# Mutating a minibinder against a universal stress protein

The starting design was a 68-residue minibinder directed at a universal stress protein from Nitrospirota, possibly a single domain of it.

Target sequence: MYKRILVAFDGSRYSNKAVKEAVDLAKVSGAELLIVTAVDITDEFESQAPGLTDKMTEKAKKLLDKVTKKIAAVNIKINGEVHVGDPFDVIVNIAKRKKADLIVMGSHGRTGIVRLLMGSVAARVIGHAPCNVLIVKP

Starting binder sequence: MLSLAELRRGVKRALSTVDTTGVRVETSRDDNGNAIFDFRHKDTDVTVAAPERGIPAALELLAVLAAR

Co-folded model of the target and the binder:
Amino acid sequence: MYKRILVAFDGSRYSNKAVKEAVDLAKVSGAELLIVTAVDITDEFESQAPGLTDKMTEKAKKLLDKVTKKIAAVNIKINGEVHVGDPFDVIVNIAKRKKADLIVMGSHGRTGIVRLLMGSVAARVIGHAPCNVLIVKP
Amino acid sequence: MLSLAELRRGVKRALSTVDTTGVRVETSRDDNGNAIFDFRHKDTDVTVAAPERGIPAALELLAVLAAR
Repeated sequence: MYKRILVAFDGSRYSNKAVKEAVDLAKVSGAELLIVTAVDITDEFESQAPGLTDKMTEKAKKLLDKVTKKIAAVNIKINGEVHVGDPFDVIVNIAKRKKADLIVMGSHGRTGIVRLLMGSVAARVIGHAPCNVLIVKP
Repeated sequence: MLSLAELRRGVKRALSTVDTTGVRVETSRDDNGNAIFDFRHKDTDVTVAAPERGIPAALELLAVLAAR
């Protein structure tokens, strides 16, 4: 049984499927769901456009609000948080701080390199997570 | 680094308490050399990664997902 499930969300098809799985698990477990999005300021696109981090943060907040509203009728406690930072650091640190007992994430992120079985963020999270990690493929 | 006997004992206990039909496991190491177990079920598109202490919960979760 789970009490708090953290799901990593970056808007990709992988993370959308991860959110669906996390919602289904939270429903059957009675767990709270925390949806976490990292805005990575070290992305090459970010370094070329000062101020883009603020714009991406606002876009991420709007996307989280949409997802949260769509599943609000599911009778589970859902919270969304946007954090600026390296996705690996954000996911692991938030999971520790919030005492998540399951991390759910997609096998790949926004850049989605299909030939790789597991994205670099997921692989690093697995090695450092404070709890079990559920990896969802599309 | 855990011994092979210790790793197999943890997995054996978990296998005795849940249905593992169709389950495969692969091992890897974390940054400290501790074993990480990647569980998959043939009928699912998910992997559950767990340290040795998390194996019972990982297998239980995978069984729930495979039954859907």

Nothing here was measured: every structure and every effect on binding is a prediction.

The binder laid its third strand alongside the target strand running from Val133 to Lys137. Binder Asp45, Thr47 and Ala49 made backbone hydrogen bonds with target Lys137, Ile135 and Val133, respectively. On the binder's second helix, the Gly54 backbone bonded to target Asn132, while Leu61 and Leu65 covered a hydrophobic patch around target Leu25 and Leu134. The binder's last residue, Arg68, formed salt bridges with target Glu21 and Asp24.

Each round mutated the running best and was compared with it. Mutations always refer to the binder.

## Round 1: Met1Arg + Val48Ile

With Met1Arg + Val48Ile, computed binding went up. In the third strand, Val48 had only grazed target Val133 and Leu134, whereas isoleucine packed against Leu134. Its extra carbon plausibly improved the fit while keeping the β-branched shape that suits strands. Binder residue 1 made no lasting contact in either form, though its contribution was not tested separately. Both mutations were carried forward.

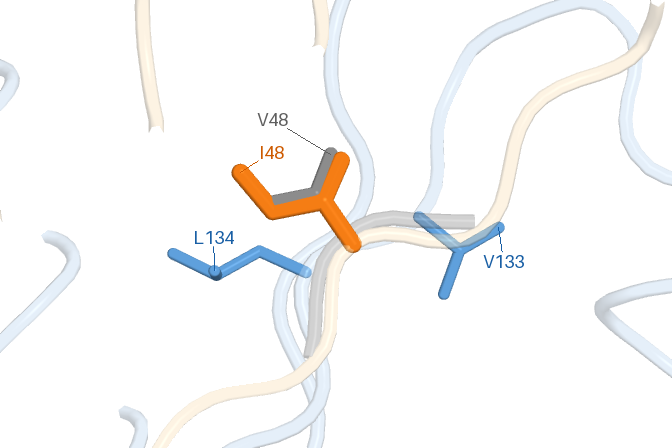
Val48Ile beside target Val133 and Leu134, with the old side chain gray, the new one orange and the target's residues blue. Dashes in these pictures mark polar contacts in a single prediction; the discussion ignores those that don't recur across predictions.

## Round 2: Val46Met + Ala49Leu

Val46Met + Ala49Leu was predicted to be tolerated, leaving the ranking about level. Both third-strand side chains reached further: Met46 added target Glu21 to its neighbors Leu134 and Val136, and Leu49 added Ala122 and Ile135 to Ile126. However, binder Ile48 and Leu65 lost their packing on target Leu134, which may have cancelled any gain. The running best was unchanged.

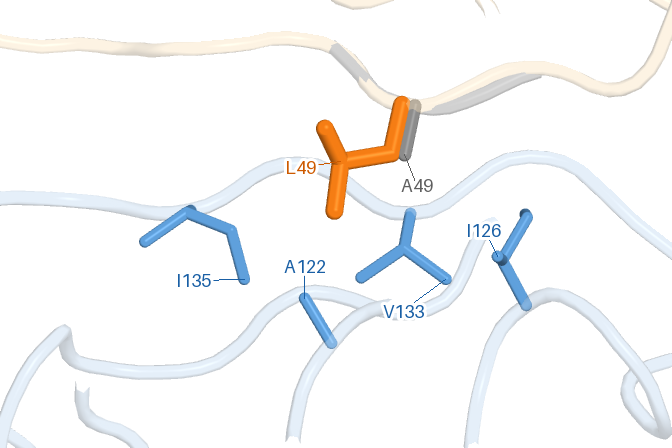
Ala49Leu among target Ala122, Ile126, Val133 and Ile135.

## Round 3: Val46Asn + Pro51Leu + Leu61Gly

The Val46Asn + Pro51Leu + Leu61Gly variant ranked far lower and could not be placed reliably on the target. Val46 had rested on target Leu134 and Val136, and Leu61 on Tyr2, Leu25 and Leu102. A polar amide and a glycine would be poor cover for those hydrophobic surfaces. Replacing Pro51, near target Asn132, may also have loosened its loop. All three mutations were dropped.

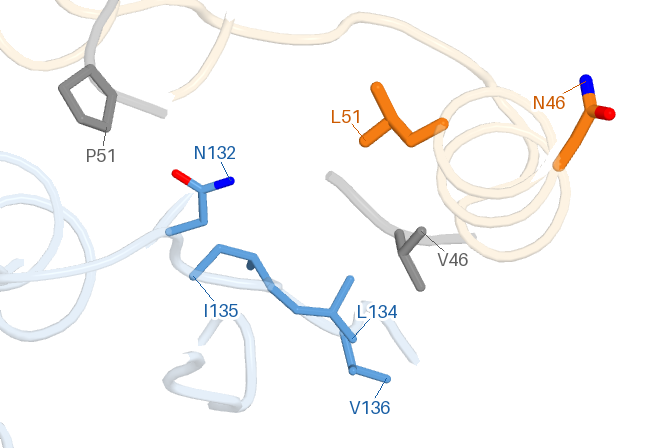
Pro51Leu and Val46Asn laid onto the earlier design's pose, near target Asn132, Leu134 and Val136.

## Round 4: Ala50Gln + Ala58Leu

Computed binding went down with Ala50Gln + Ala58Leu. Both alanines had lightly touched target Asn132. In the strand, Gln50 now packed on Cys131 and Asn132, while Leu58 in the helix merely brushed Tyr2 and Asn132. Binder Asp38, Asp45 and Thr47 gained contacts with target Lys137, but Leu65 came off Leu134. The contacts do not clearly explain the decline, and the pair was set aside.

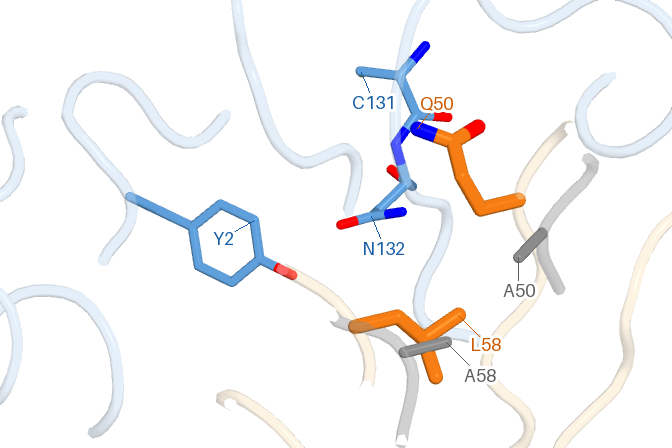
Ala50Gln and Ala58Leu with target Tyr2, Cys131 and Asn132.

## Round 5: Ala50Thr + Pro51Trp + Leu65Tyr

Ala50Thr + Pro51Trp + Leu65Tyr was predicted to be severely damaging, and no dependable binding pose emerged. Ala50 and Pro51 had sat at the edge of target Asn132, and helical Leu65 had lain against Leu134. Every replacement added bulk, so crowding is a possible cause, but no single position could be blamed. None was kept.

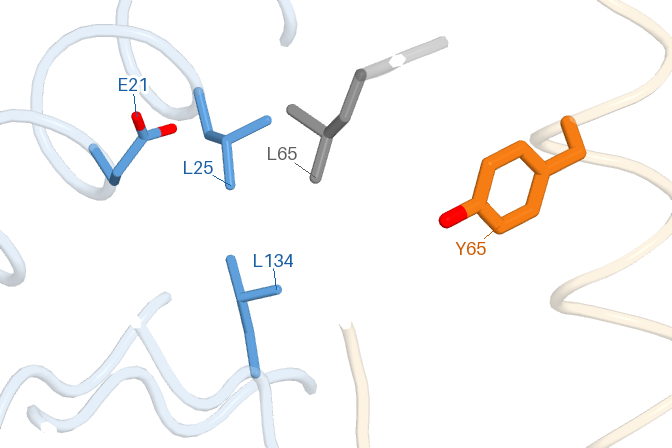
Leu65Tyr laid onto the earlier design's pose, near target Glu21, Leu25 and Leu134.

## Round 6: Arg40Lys + Arg68Asn

After Arg40Lys + Arg68Asn, computed binding fell sharply and the binder's placement became uncertain. Arg40, in the second strand, had been close to the similarly charged target Lys137, and lysine preserved that charge. Arg68 had paired with target Glu21, a salt bridge that short, neutral asparagine cannot make. That made position 68 the likelier culprit, and the running best kept both arginines.

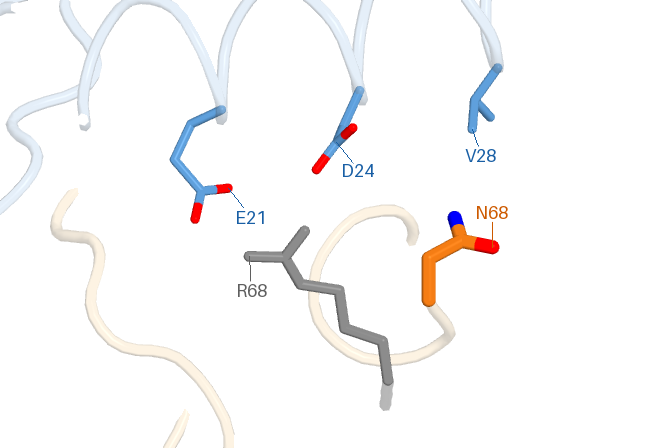
Arg68Asn near target Glu21, Asp24 and Val28.

## Round 7: Thr47Tyr + Gly54His

Thr47Tyr + Gly54His ranked much lower, with no trustworthy model of the complex. Both original residues had bonded through their backbones, Thr47 to target Ile135 and Gly54 to Asn132. Where a backbone approaches the target so closely, a ring in place of a small residue could obstruct it. Neither mutation was retained.

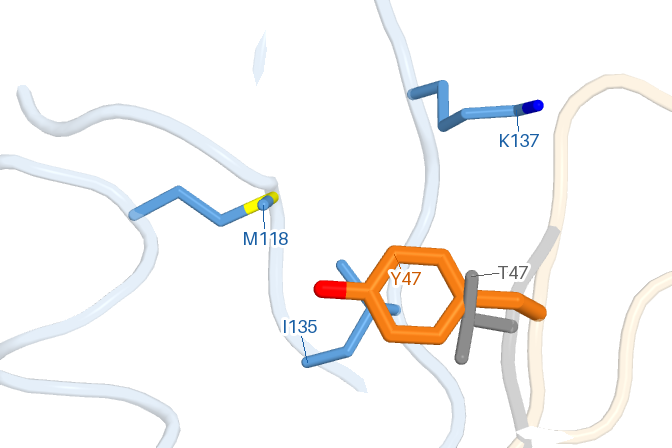
Thr47Tyr near target Met118, Ile135 and Lys137.

## Round 8: Asp30Asn + Leu61Trp

Computed binding rose greatly with Asp30Asn + Leu61Trp. The broad ring of Trp61 kept the leucine's contacts with target Tyr2, Leu25 and Leu102 and extended to Ile5 and Ser29. In the first strand, Asp30 had packed on target Gly127, whereas neutral Asn30 just skimmed Ile126.

Nearby, binder Asn34 gained a hydrogen bond to the target Ile126 backbone. Binder Asp38 formed a salt bridge with target Lys137 and Asp45 packed against it, although Leu65 left Leu134. Wider hydrophobic cover, removal of a charge, or both could account for the gain. This variant became the running best.

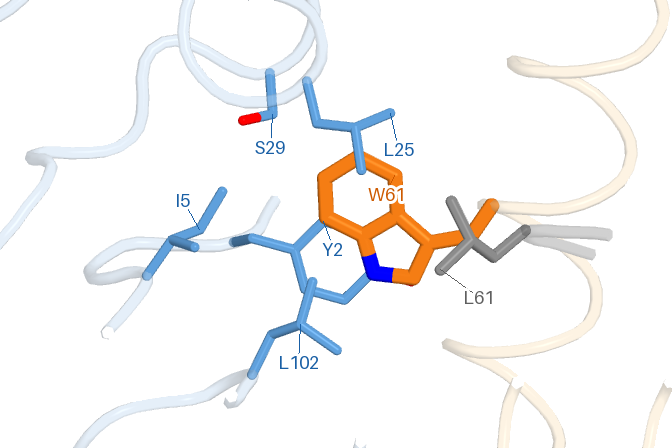
Leu61Trp among target Tyr2, Ile5, Leu25, Ser29 and Leu102.

## Round 9: Asn30Asp + Gly54Ser

Asn30Asp + Gly54Ser was predicted to be strongly damaging. Where Gly54 had offered a backbone bond to target Asn132, serine bonded to and packed on that residue and also bonded to the Val133 backbone. Yet the binder shifted, and its Asn34 lost the bond to target Ile126. Residue 30 barely met Ile126 in either form. Even serine may have been too large at position 54, or the restored charge may have been costly. Both mutations were rejected.

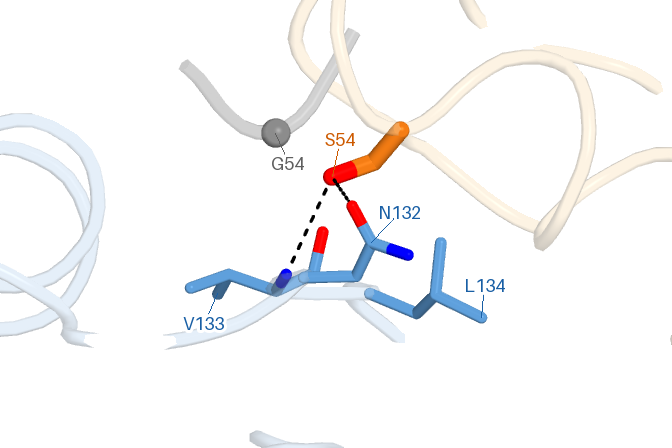
Gly54Ser near target Asn132, Val133 and Leu134, with the old binder laid onto the new pose.

## Round 10: Ala50Val + Arg68Tyr

Combining Ala50Val + Arg68Tyr sent computed binding far down and left no credible pose. Arg68 had been bridging to target Glu21 and Asp24, and tyrosine, like asparagine earlier, lacks the charge to do so. Valine also enlarged position 50 beside target Asn132, something that had accompanied declines in rounds 4 and 5. The running best stood.

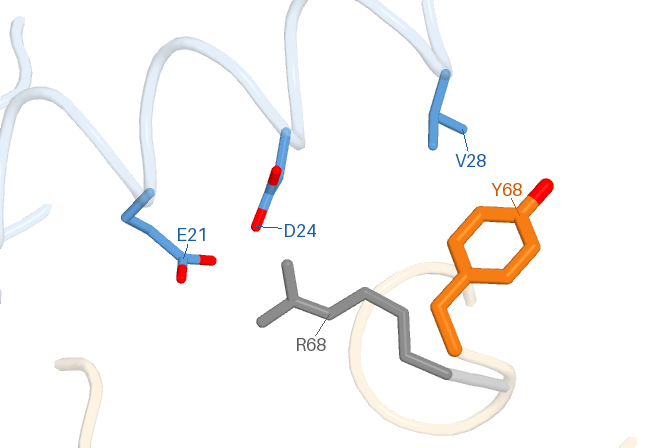
Arg68Tyr laid onto the earlier design's pose, near target Glu21, Asp24 and Val28.

## Round 11: Thr47Met + Ala49His

The Thr47Met + Ala49His variant ranked far lower. Strand pairing survived, and His49 added packing on target Ile135, though these hydrophobic surroundings may not suit a polar ring. Met47 could only lean on target Lys137, to which threonine had hydrogen-bonded. Binder Asp38 and Asp45 lost their salt bridge and packing with that lysine, and Asn34 lost its bond to target Ile126. New contacts, including a salt bridge from binder Asp45 to target Lys17, apparently did not compensate. The pair was discarded.

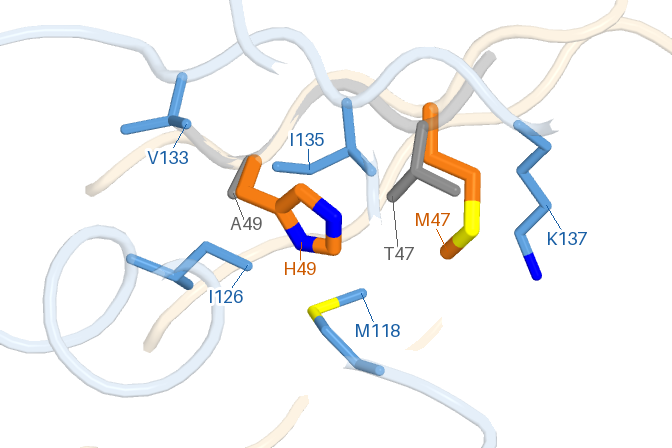
Ala49His and Thr47Met with target Ile126, Val133, Ile135 and Lys137.

## Round 12: Asn32His + Ala57Asp + Trp61Leu

Asn32His + Ala57Asp + Trp61Leu was predicted to be advantageous. In a binder loop, His32 packed on target Gly127, which asparagine had hardly reached. In the helix, Asp57 kept alanine's packing on target Tyr2 and added a hydrogen bond involving the backbone.

Leu61 gave up target Ile5, Ser29 and Leu102 but held Tyr2 and Leu25 and picked up Met1. Binder Val64 moved from target Val28 to Met1, while Arg68 let go of Asp24. A closer hold on the target's N-terminus may have outweighed the losses, and tryptophan was evidently dispensable in this setting. All three mutations entered the running best.

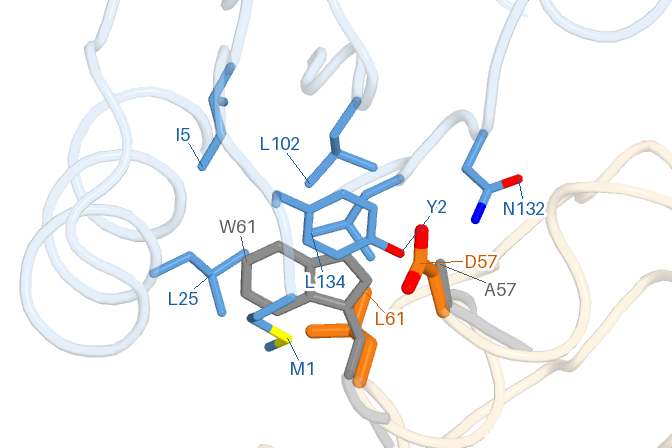
Trp61Leu and Ala57Asp near target Met1, Tyr2, Leu25 and Leu102.

## Round 13: Asp45Asn + Arg53Pro

Asp45Asn + Arg53Pro left computed binding essentially unchanged. Asn45 preserved the backbone bond and packing with target Lys137 and added a bond to the Pro138 backbone, suggesting that a charge was unnecessary here. Position 53, in the helix, had no steady target contact as either residue. The variant was not adopted.

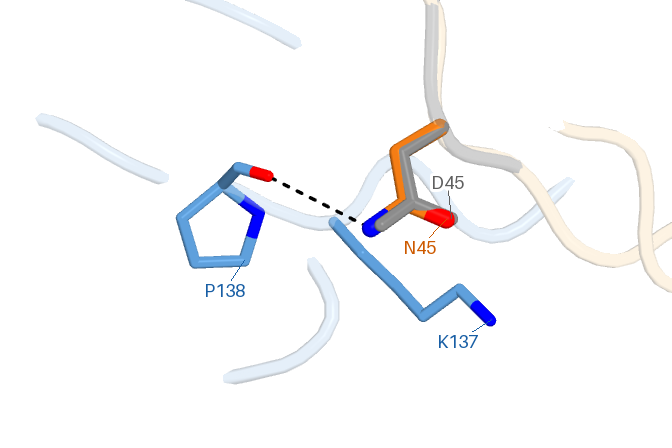
Asp45Asn beside target Lys137 and Pro138.

## Round 14: Ile36Thr + Ala49Ile + Glu60Asn

Ile36Thr + Ala49Ile + Glu60Asn was predicted to be tolerated, with no clear gain. Ile49 kept its strand pairing and packed on target Val133 as well as Ile126. Thr36, in the second strand, lost a faint touch on Ile126, and helical Asn60 no longer reached target Met1. Binder Asn34 and Ile48 also lost their respective contacts with target Ile126 and Leu134. Gains and losses may have balanced, and the running best remained.

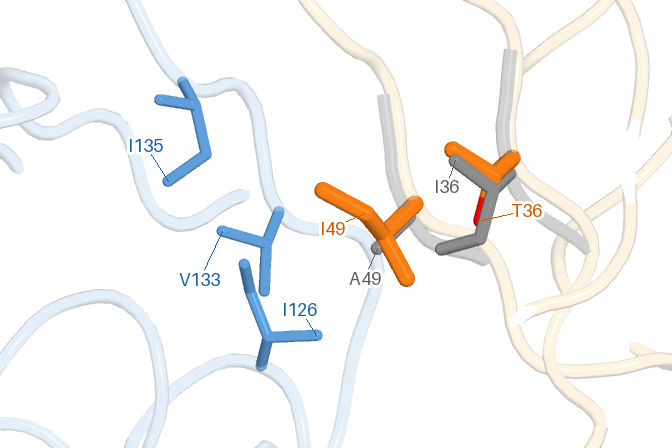
Ala49Ile and Ile36Thr near target Ile126, Val133 and Ile135.

## Round 15: Ile36His + Pro51Lys + Arg53Phe

Computed binding dropped steeply with Ile36His + Pro51Lys + Arg53Phe. Pro51 had packed on target Cys131 and Asn132, whereas lysine bonded to the backbones of Gly127 and Ala129. His36 pressed more fully on target Ile126, and Phe53 came to graze Pro130. Meanwhile, binder His32, Asn34 and Asp38 lost their holds on target Gly127, Ile126 and Lys137. Trading rigid proline for a flexible side chain may have unsettled the fit. These mutations were left behind.

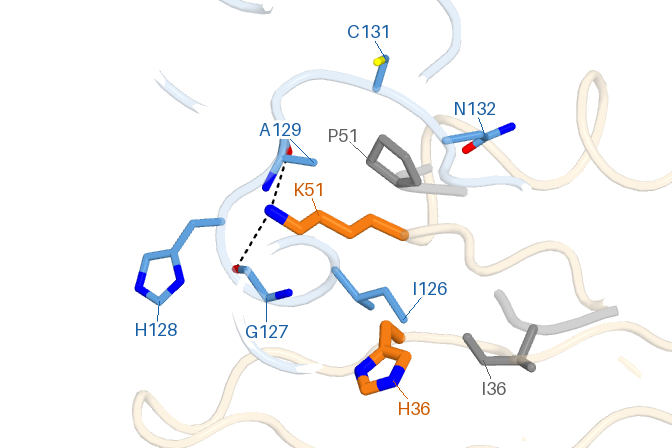
Pro51Lys and Ile36His near target Ile126, Gly127, Ala129, Cys131 and Asn132.

## Round 16: His32Asp + Thr47Ile

His32Asp + Thr47Ile ranked much lower. Asp32 lost histidine's contact with target Gly127, although binder Asn30 moved in there. Ile47 kept the backbone pairing but, like methionine, replaced a hydrogen bond to target Lys137 with packing. Binder Asp38 and Asp45 again lost their salt bridge and packing with that lysine, Arg40 brought a like charge near it, and Asn34 released target Ile126. The repeated pattern suggested that threonine's hydroxyl helped organize this region. Neither mutation was kept.

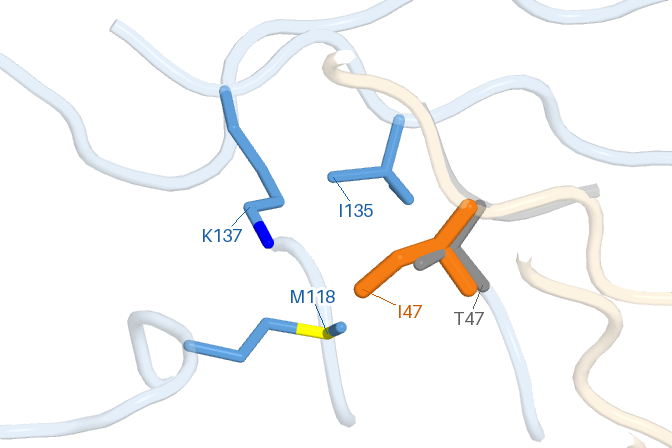
Thr47Ile near target Met118, Ile135 and Lys137.

## The final design

The round 12 design was the best overall, ranking far higher than the start with a confidently predicted interface. It carried Met1Arg + Asp30Asn + Asn32His + Val48Ile + Ala57Asp, with position 61 back at leucine.

Final binder sequence: RLSLAELRRGVKRALSTVDTTGVRVETSRNDHGNAIFDFRHKDTDVTIAAPERGIPDALELLAVLAAR

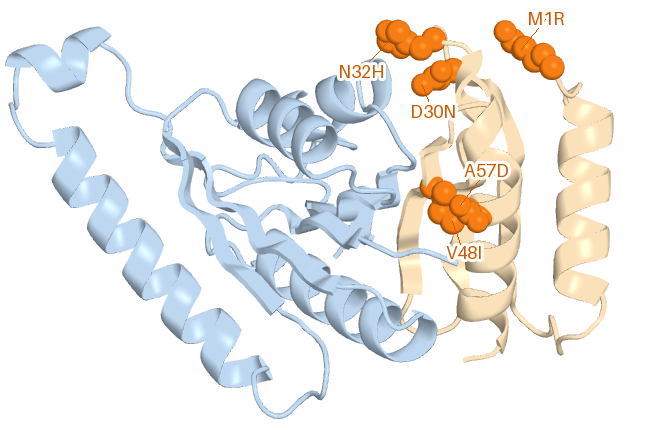
The whole final complex, with the target pale blue, the binder pale orange and the side chains that differ from the start as orange spheres.

## What this target wants from a binder

Every round combined mutations, so preferences at single positions are inferences. The predictions favor a binder strand paired with target Val133 to Lys137 through positions 45, 47 and 49. They favor hydrophobic side chains at 46 and 48 against target Leu134, and alanine, leucine or isoleucine at 49 against Ile126. Target Lys137 appears best served by binder Thr47 and Asp38, with aspartate or asparagine at 45.

Along the binder's helix, the predictions favor Gly54 beside target Asn132, Asp57 at Tyr2, and leucine or tryptophan at 61 over Tyr2 and Leu25. At the edges, they favor binder Arg68 facing target Glu21, and His32 and Asn34, alongside a neutral Asn30, near target Ile126 and Gly127.

The changes to avoid, on these predictions, are enlarging binder Ala50 or Gly54, replacing Pro51 or Thr47, neutralizing Arg68, and stripping the hydrophobic side chains from 46 and 61. New contacts often appeared in designs that ranked lower, so each should be weighed against what it displaces.